# Fitting a nanobody to the helices of ribosomal protein L29

How do you grip a helical surface where hydrocarbon and charge sit side by side? This site on 50S ribosomal protein L29 mixes small and branched nonpolar residues with lysines, arginines and asparagines. A binder must balance covering the former against pairing with the latter, which water already solvates well.

The target: MSTSRRQMDRILDKSEMELVDQTRHPALGEIAGKDLAKLIKLLRERRDRARDIAKSQRRNVRGKGTGTAKEGAERGNKEKMSVLSQALQRANKEAARRVNAEA

The starting nanobody (VHH): QVQLVESGGGSVQAGGSLRLSCAASGYTDSDYVVAWFRQAPGKGDERVAVILTYSGTTNYADSVKGRFTISQDNAKNTVYLQMNSLKPEDTALYYCASAALSDLRPESWNWGQGTQVTVSS

Here is the predicted structure of the unmutated complex.
Amino acid sequence: MSTSRRQMDRILDKSEMELVDQTRHPALGEIAGKDLAKLIKLLRERRDRARDIAKSQRRNVRGKGTGTAKEGAERGNKEKMSVLSQALQRANKEAARRVNAEA
Amino acid sequence: QVQLVESGGGSVQAGGSLRLSCAASGYTDSDYVVAWFRQAPGKGDERVAVILTYSGTTNYADSVKGRFTISQDNAKNTVYLQMNSLKPEDTALYYCASAALSDLRPESWNWGQGTQVTVSS
Repeated sequence: MSTSRRQMDRILDKSEMELVDQTRHPALGEIAGKDLAKLIKLLRERRDRARDIAKSQRRNVRGKGTGTAKEGAERGNKEKMSVLSQALQRANKEAARRVNAEA
Repeated sequence: QVQLVESGGGSVQAGGSLRLSCAASGYTDSDYVVAWFRQAPGKGDERVAVILTYSGTTNYADSVKGRFTISQDNAKNTVYLQMNSLKPEDTALYYCASAALSDLRPESWNWGQGTQVTVSS
């Protein structure tokens, strides 16, 4: 079971939620090929951003002895990275299927 | 500009194995895909396997599923097709091709020369 809708609403901003929603059927099967390539690129950019932010937050927590709130922010960005990675997996699987299926 | 060089073709008896290589050069920093195609005598082209090189995601034609494996070596910019349990029906000119994920129109693909695979019964 993936992250629930309520949990995603807390983790993702509106833009990110719209991208993730497009990686679920039936929407995923209906996306034109150019738009699927753009979706993959945008998801990757957001996943990489979340990864970079989480790394920065980890350094701040360790180096400053900061409180639990900064640890929670790091966990939130790690959760965002995970959700976006799963969405990327769905989109990449569909892309590979299409490249190979059309004769 | 992308250049593709295939190797590894040859003759083999049914049930045998071959490994094809597709060495690529000239790639830019685009998300690209590599596919293996084959053309049997008197038939049109068939896509047999694809790999999304940026993610490692693969897909196979039903006719080769379970027998063929596409893979890559990132350090060598090389994509492989391992062909096991070969059948006479697999006899064809095998060639690799690549395209940017954003532009998969047939005229946008870069094509290799091909390597012949012959499977005798």

Every structure and binding effect here is computed, not measured. Numbering runs sequentially along each chain rather than by an antibody scheme, and all substitutions are in the binder.

At the start, the binder's CDR2 loop lies along target N92 to N100, supported by framework hydrogen bonds. In CDR1, D31 forms a salt bridge with target R44, while CDR3's L101 and W109 touch target A37 and V99, respectively. This design is the first running best, and substitutions carry forward only when a trial ranks better.

## Trial 1: What do V50L and L52K do in CDR2?

Prediction: The pair ranks far worse. Binder V50 rests against target A96, V99 and N100, and binder L52 against N92 and A96. The variant cannot be placed reliably, perhaps because it brings extra bulk and a charge to a largely nonpolar patch.

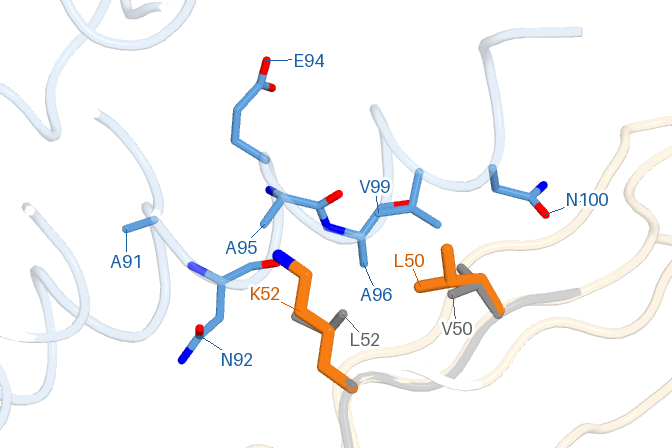
V50L and L52K overlaid on the earlier pose near target N92, A96 and V99, with old side chains gray, new ones orange and target residues blue. Here and below, any dashes link polar atoms that lie close in one sampled model; some don't hold up in repeat predictions, and the text doesn't count them.

## Trial 2: How do D31L in CDR1 and Y54F in CDR2 fare?

Prediction: This design ranks far better and becomes the running best. Binder L31 trades the salt bridge with target R44 for contact with A37, I40 and K41. Lacking tyrosine's hydroxyl, binder F54 gives up a hydrogen bond to target N92 and settles against I40 and A95.

Nearby, binder L52 gains target A95 and V99. Framework R47 gains a hydrogen bond to target N100 but loses one to target E102's backbone, and binder A49 loses its bond to N100. Burying hydrocarbon plausibly outweighs the lost polar contacts, though neither substitution can be credited alone.

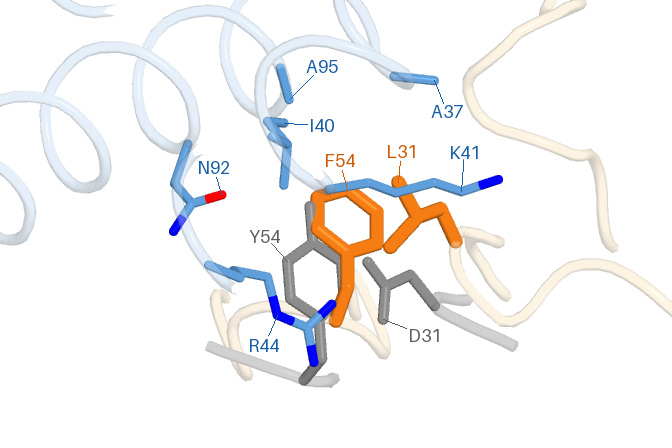
D31L and Y54F beside target A37, I40, K41, R44, N92 and A95.

## Trial 3: What happens with L31R and N59L?

Prediction: They are expected to hurt greatly. Binder L31 covers target A37, I40 and K41, and CDR2's N59 touches target N100. No dependable pose emerges for the variant. Arginine may be repelled by target K41 and R44, while leucine removes a polar neighbor for N100.

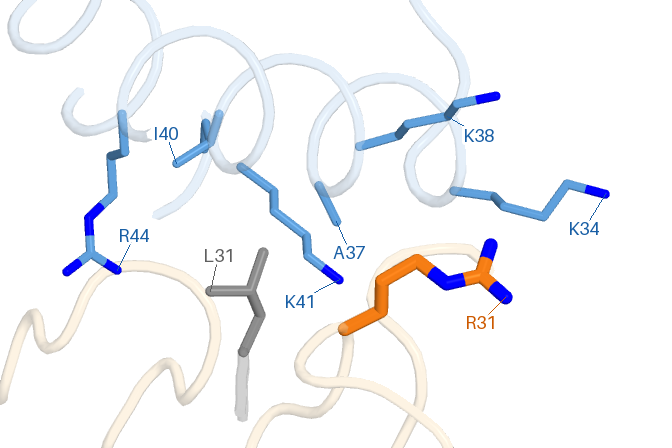
L31R among target A37, I40, K41 and R44.

## Trial 4: Where do V33P and L52Q rank?

Prediction: They rank far worse than the running best. CDR1's V33 meets target V99, which binder L52 covers along with A95 and A96. The variant's placement is uncertain, but proline could distort the loop, and glutamine would bring an amide onto hydrocarbon.

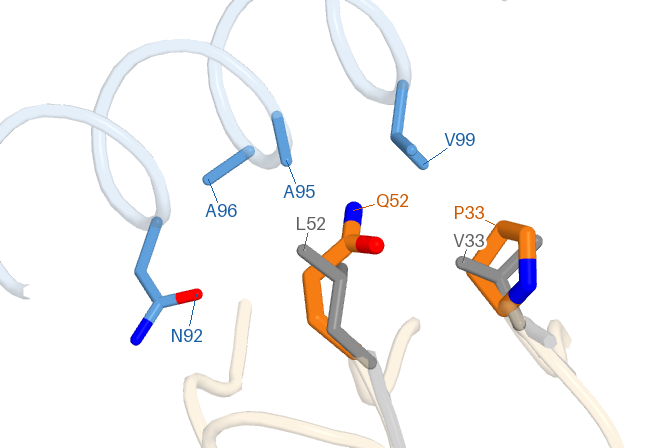
V33P and L52Q superimposed on the earlier pose beside target A95, A96 and V99.

## Trial 5: What about L31D with S102Q in CDR3?

Prediction: The combination ranks far worse. Beforehand, binder L31 sits on target A37, I40 and K41, and binder S102 touches K34; afterward, no contacts can be trusted. Losing leucine's nonpolar cover is a likely cost, although the longer glutamine may contribute.

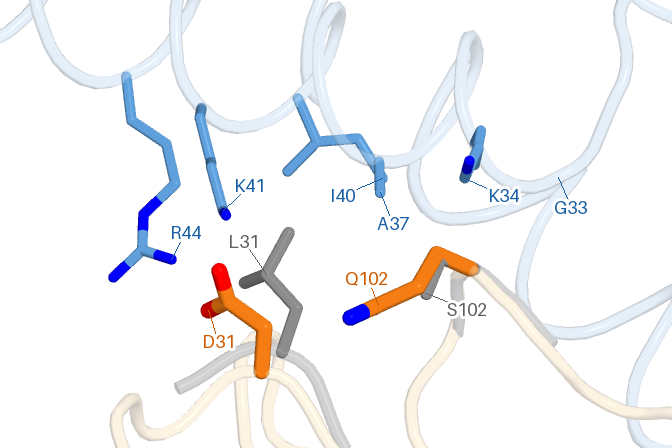
L31D and S102Q laid over the earlier pose near target K34, A37, I40 and K41.

## Trial 6: How does CDR2 respond to V50N and F54Q?

Prediction: These substitutions are expected to hurt badly. Binder V50 only grazes target V99 and N100, whereas binder F54 lies against I40 and A95. The variant has no convincing pose, possibly because amides shed water at a cost that nonpolar neighbors cannot repay.

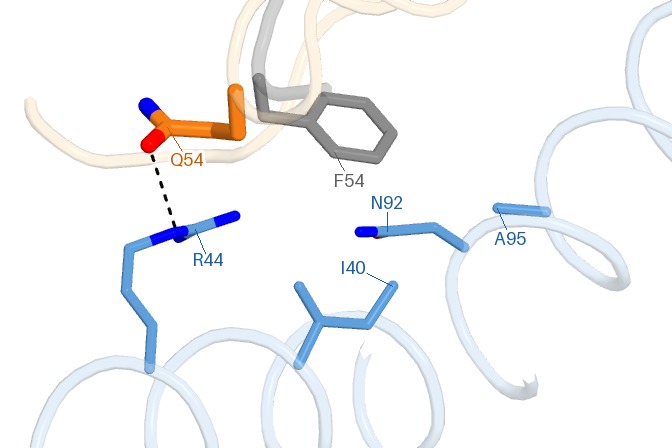
F54Q with target I40, R44, N92 and A95.

## Trial 7: What do S102N and L104R do in CDR3?

Prediction: The variant ranks far worse. Binder S102 contacts target K34, and binder L104 leans on target R98, V99 and E102. The new contacts are unresolved, but an arginine at 104 could both uncover V99 and repel R98.

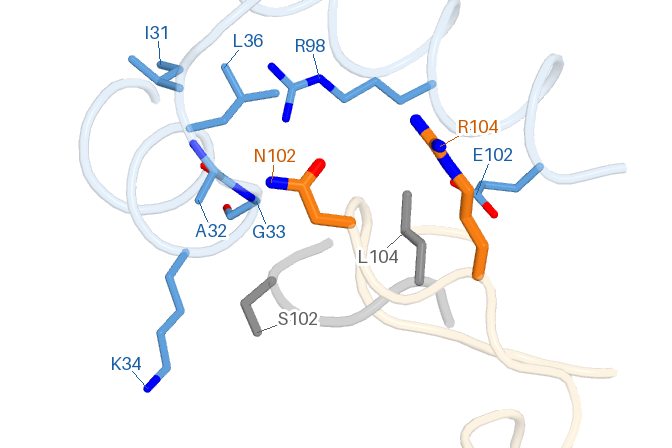
S102N and L104R overlaid on the earlier pose near target K34, R98 and E102.

## Trial 8: How do T57I in CDR2 and L101I in CDR3 fare?

Prediction: They rank better, and both enter the running best. Where binder T57 just brushes target A96, I57 lies against N92 and A96. Binder I101 keeps leucine's contacts with target A37 and A95 but loses L36 in this model. Isoleucine's greater nonpolar reach at 57 is a plausible benefit, though the substitutions are not tested apart.

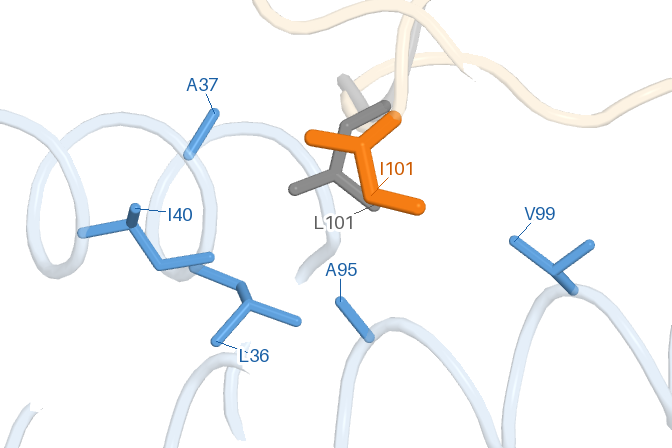
L101I beside target L36, A37 and A95.

## Trial 9: What comes of S102E, R105S and W109Y in CDR3?

Prediction: Together they are expected to help, and all join the running best. Binder E102 extends serine's contact with target K34 to G33 and A37, and binder V50 now rests on V99. Binder positions 105 and 109 make no lasting target contact before or after. A more negative loop may suit this lysine-bearing helix, but no salt bridge appears and the credit cannot be divided.

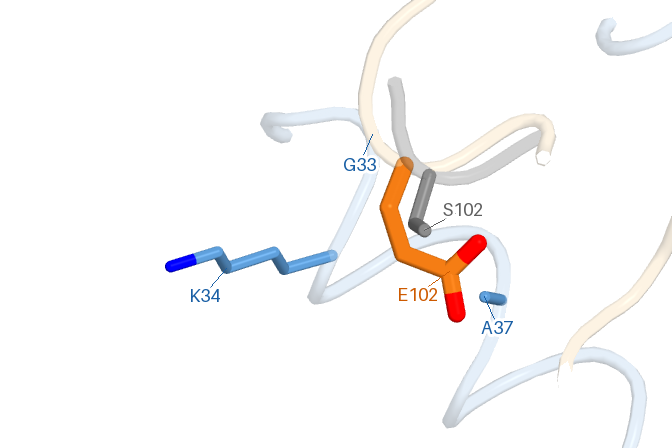
S102E next to target G33, K34 and A37.

## Trial 10: What if L31D, I57T and I101L restore the starting residues?

Prediction: The result ranks far worse. Binder D31 regains the salt bridge to target R44 but leaves A37, I40 and K41. Binder T57 drops target N92 and only skims A96. Binder L101 keeps target A37 but not L36, which I101 touches in the running best.

Binder D29's backbone hydrogen bond to target K41 also goes, as do binder V50's contact with V99 and binder E102's with G33. The salt bridge apparently cannot replace so much packing.

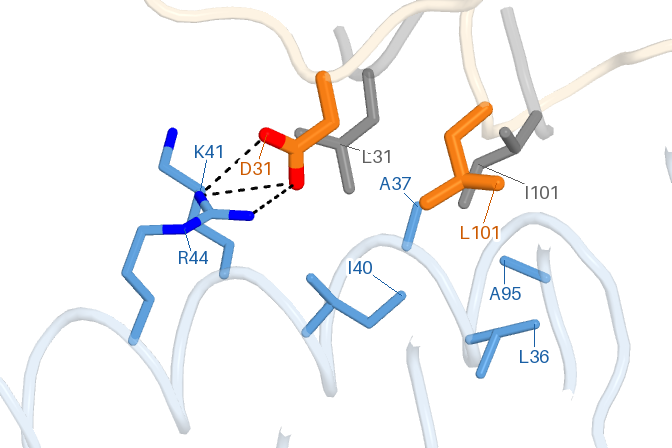
L31D and I101L among target L36, A37, I40, K41 and R44.

## Trial 11: Where do L52F and L104D rank?

Prediction: Far worse is where this pair ranks. Binder L52 covers target A95, A96 and V99, and binder L104 meets R98 and V99. The variant finds no reliable arrangement. A rigid ring may fit poorly at 52, and aspartate, despite complementing R98's charge, offers V99 little hydrocarbon.

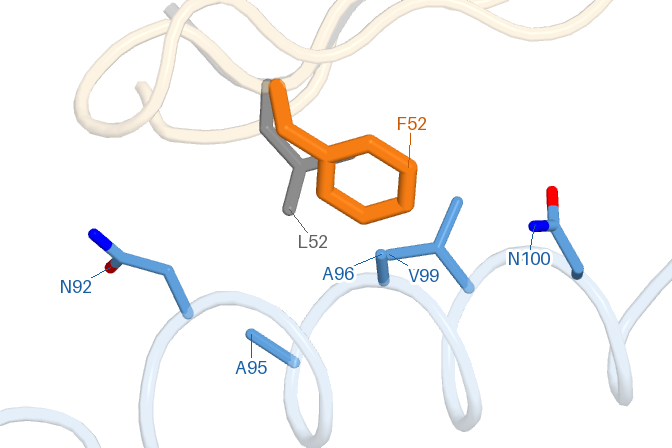
L52F superimposed on the earlier pose near target A95, A96 and V99.

## Trial 12: What do S55V, I57S and P106Y change?

Prediction: The design ranks worse. In CDR2, V55 touches target N92 as serine does, but S57 loses isoleucine's hold on target N92 and A96. CDR3 position 106 makes no persistent contact either way, and binder V33 leaves target V99. The shorter side chain at 57 is a likely contributor.

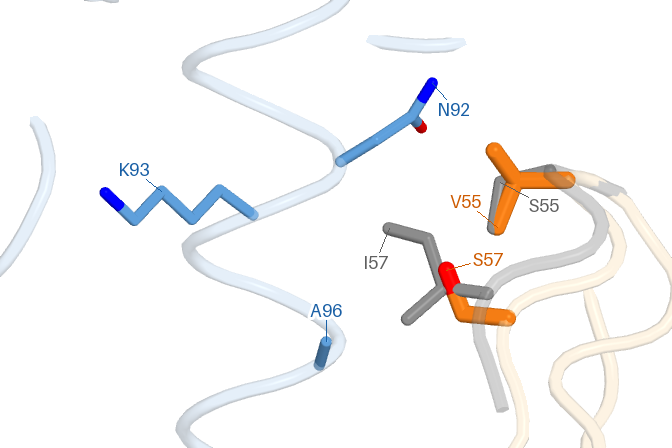
S55V and I57S beside target N92, K93 and A96.

## Trial 13: How do L31H, L52K and F54L fare together?

Prediction: They are expected to hurt severely. The outgoing side chains collectively cover target A37, I40 and K41 on one helix and A95, A96 and V99 on the other. Their replacements yield no trustworthy pose, perhaps because added polarity and a lost phenyl ring break up that cover.

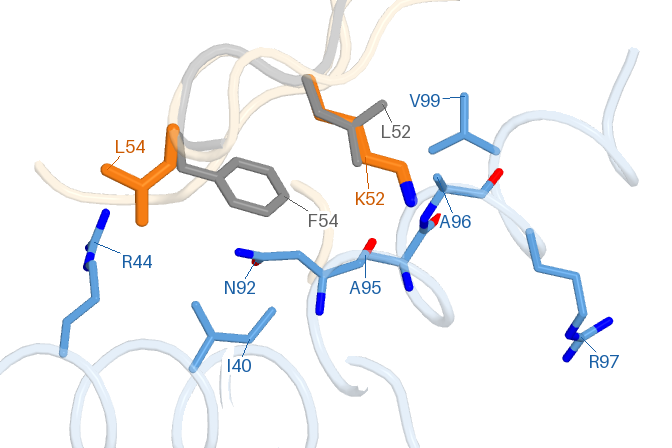
L52K and F54L laid over the earlier pose near target I40, A95, A96 and V99.

## Trial 14: What happens with the tyrosines of L31Y and I57Y?

Prediction: This pair ranks far worse. Binder Y31 keeps target A37 and K41 but loses I40, while binder Y57 adds K93 to N92 and A96. The nanobody shifts: its R47 gains target V99, but its L52 leaves A96 and V99, and its D29 loses the bond to K41. The larger rings may displace it from a closer fit.

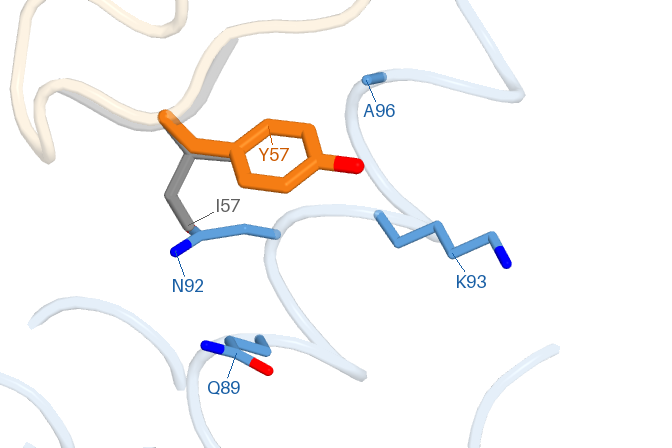
I57Y near target N92, K93 and A96, with the old binder overlaid on the new pose.

## Trial 15: How does CDR2 take F54E, S55D and N59T?

Prediction: The set is expected to hurt greatly. Binder E54 leaves target I40 and A95 for a salt bridge with R44. Binder D55 and T59 retain contact with target N92 and N100, respectively, and add hydrogen bonds to them. However, binder L31 loses target A37 and K41, and binder D29 its bond to K41. The new polar pairs seem poor compensation.

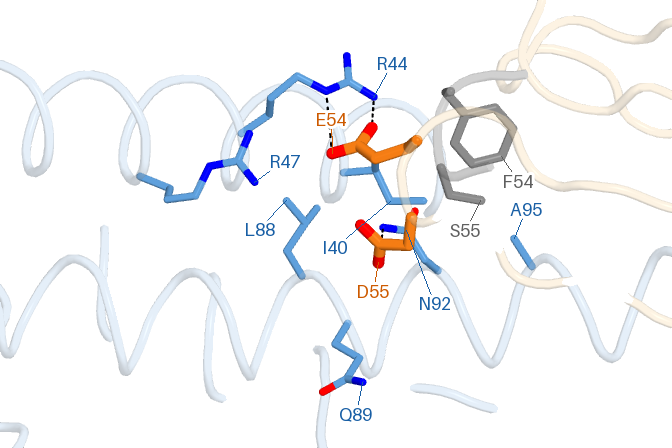
F54E and S55D with target I40, R44, N92 and A95.

## Trial 16: What about V50Q and F54D?

Prediction: They rank far worse. Binder Q50 exchanges contact with target V99 for a hydrogen bond to N100, and binder D54 trades I40 and A95 for a salt bridge to R44. The pose moves, separating binder L52 from target V99 and costing binder R47 its bond and N59 its contact with target N100. Polar pairing again appears to come at packing's expense.

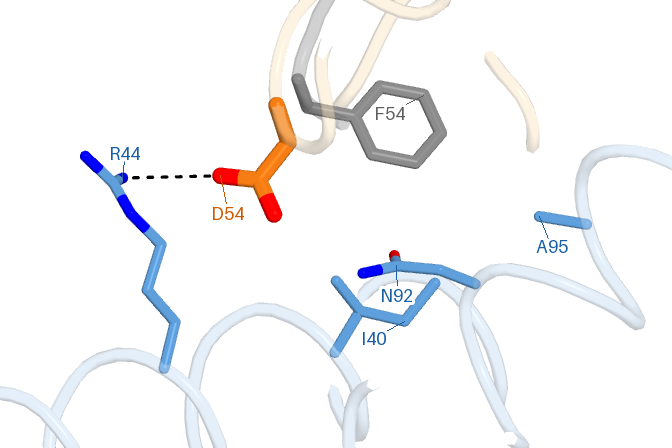
F54D beside target I40, R44, N92 and A95.

## Trial 17: What follows from L31E, L52V and L104Y?

Prediction: These substitutions are expected to hurt substantially. Binder L31 covers the patch around target I40, while binder L52 and L104 converge on target V99. The variant cannot be positioned with confidence. Added charge at 31, shorter reach at 52 and bulk at 104 could each be responsible.

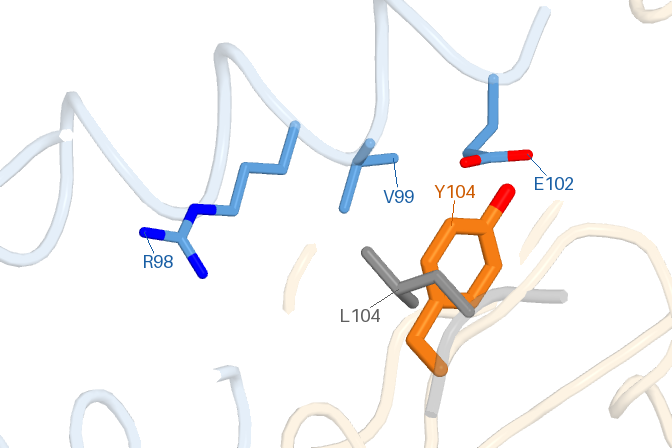
L104Y overlaid on the earlier pose near target R98, V99 and E102.

## Trial 18: Where do L31N and F54L rank?

Prediction: The variant ranks far worse. Binder L31 and F54 share target I40, and no clear pose survives their replacement. Asparagine is polar, and leucine, though nonpolar, may not span target I40 and A95 as the ring does.

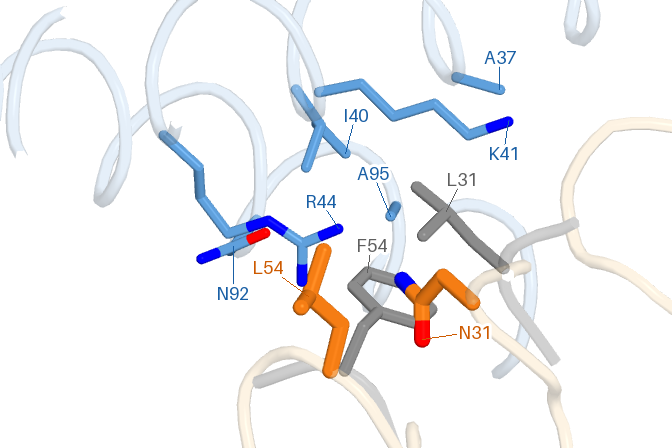
L31N and F54L superimposed on the earlier pose near target A37, I40, K41 and A95.

## Trial 19: What do S30F, L31F and F54N do?

Prediction: Together they rank far worse. CDR1's S30 makes only glancing contact with target K41, while binder L31 and F54 flank target I40. The new interface is uncertain. Adjacent rings might crowd CDR1 while asparagine leaves target I40 and A95 less covered.

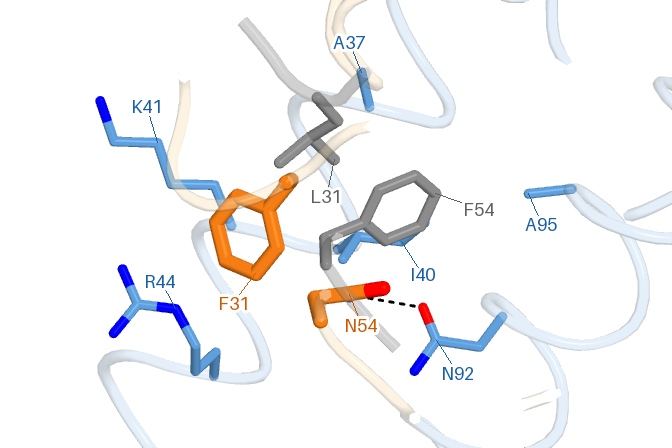
L31F and F54N among target A37, I40, K41 and A95.

## The overall best design

The design from trial 9 is the overall best. It carries D31L, Y54F, T57I, L101I, S102E, R105S and W109Y, ranks far better than the start, and has a confidently predicted interface.

Its sequence: QVQLVESGGGSVQAGGSLRLSCAASGYTDSLYVVAWFRQAPGKGDERVAVILTFSGITNYADSVKGRFTISQDNAKNTVYLQMNSLKPEDTALYYCASAAIEDLSPESYNWGQGTQVTVSS

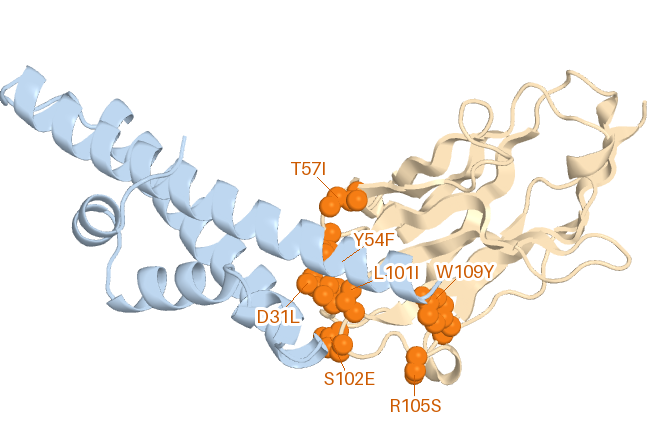
The whole final complex, with the target pale blue, the binder pale orange and side chains that differ from the start as orange spheres.

## What this target wants from a binder

The predictions favor well-fitted nonpolar side chains spanning both helices. Binder L31 covers target A37, I40 and K41; binder F54 bridges I40 and A95; and binder L52 covers A95, A96 and V99. Shape seems to matter alongside hydrophobicity, since variants with phenylalanine at 31, phenylalanine or valine at 52, or leucine at 54 all rank far worse. Every trial combines substitutions, so these individual preferences remain inferences.

Around that core, the favored design uses aliphatic side chains: I57 on target N92 and A96, I101 on target L36 and A37, L104 on target R98 and V99, and V33 and V50 on target V99. Polar groups complete the interface, with binder E102 beside target K34, binder D29 making a backbone hydrogen bond to K41, and binder R47 and N59 at N100.

The predictions argue against charged or polar residues at binder positions 31, 50, 52, 54 and 104, and against either a small hydroxyl side chain or a bulky tyrosine at 57. Above all, they disfavor giving up packing around target I40 for a salt bridge to R44.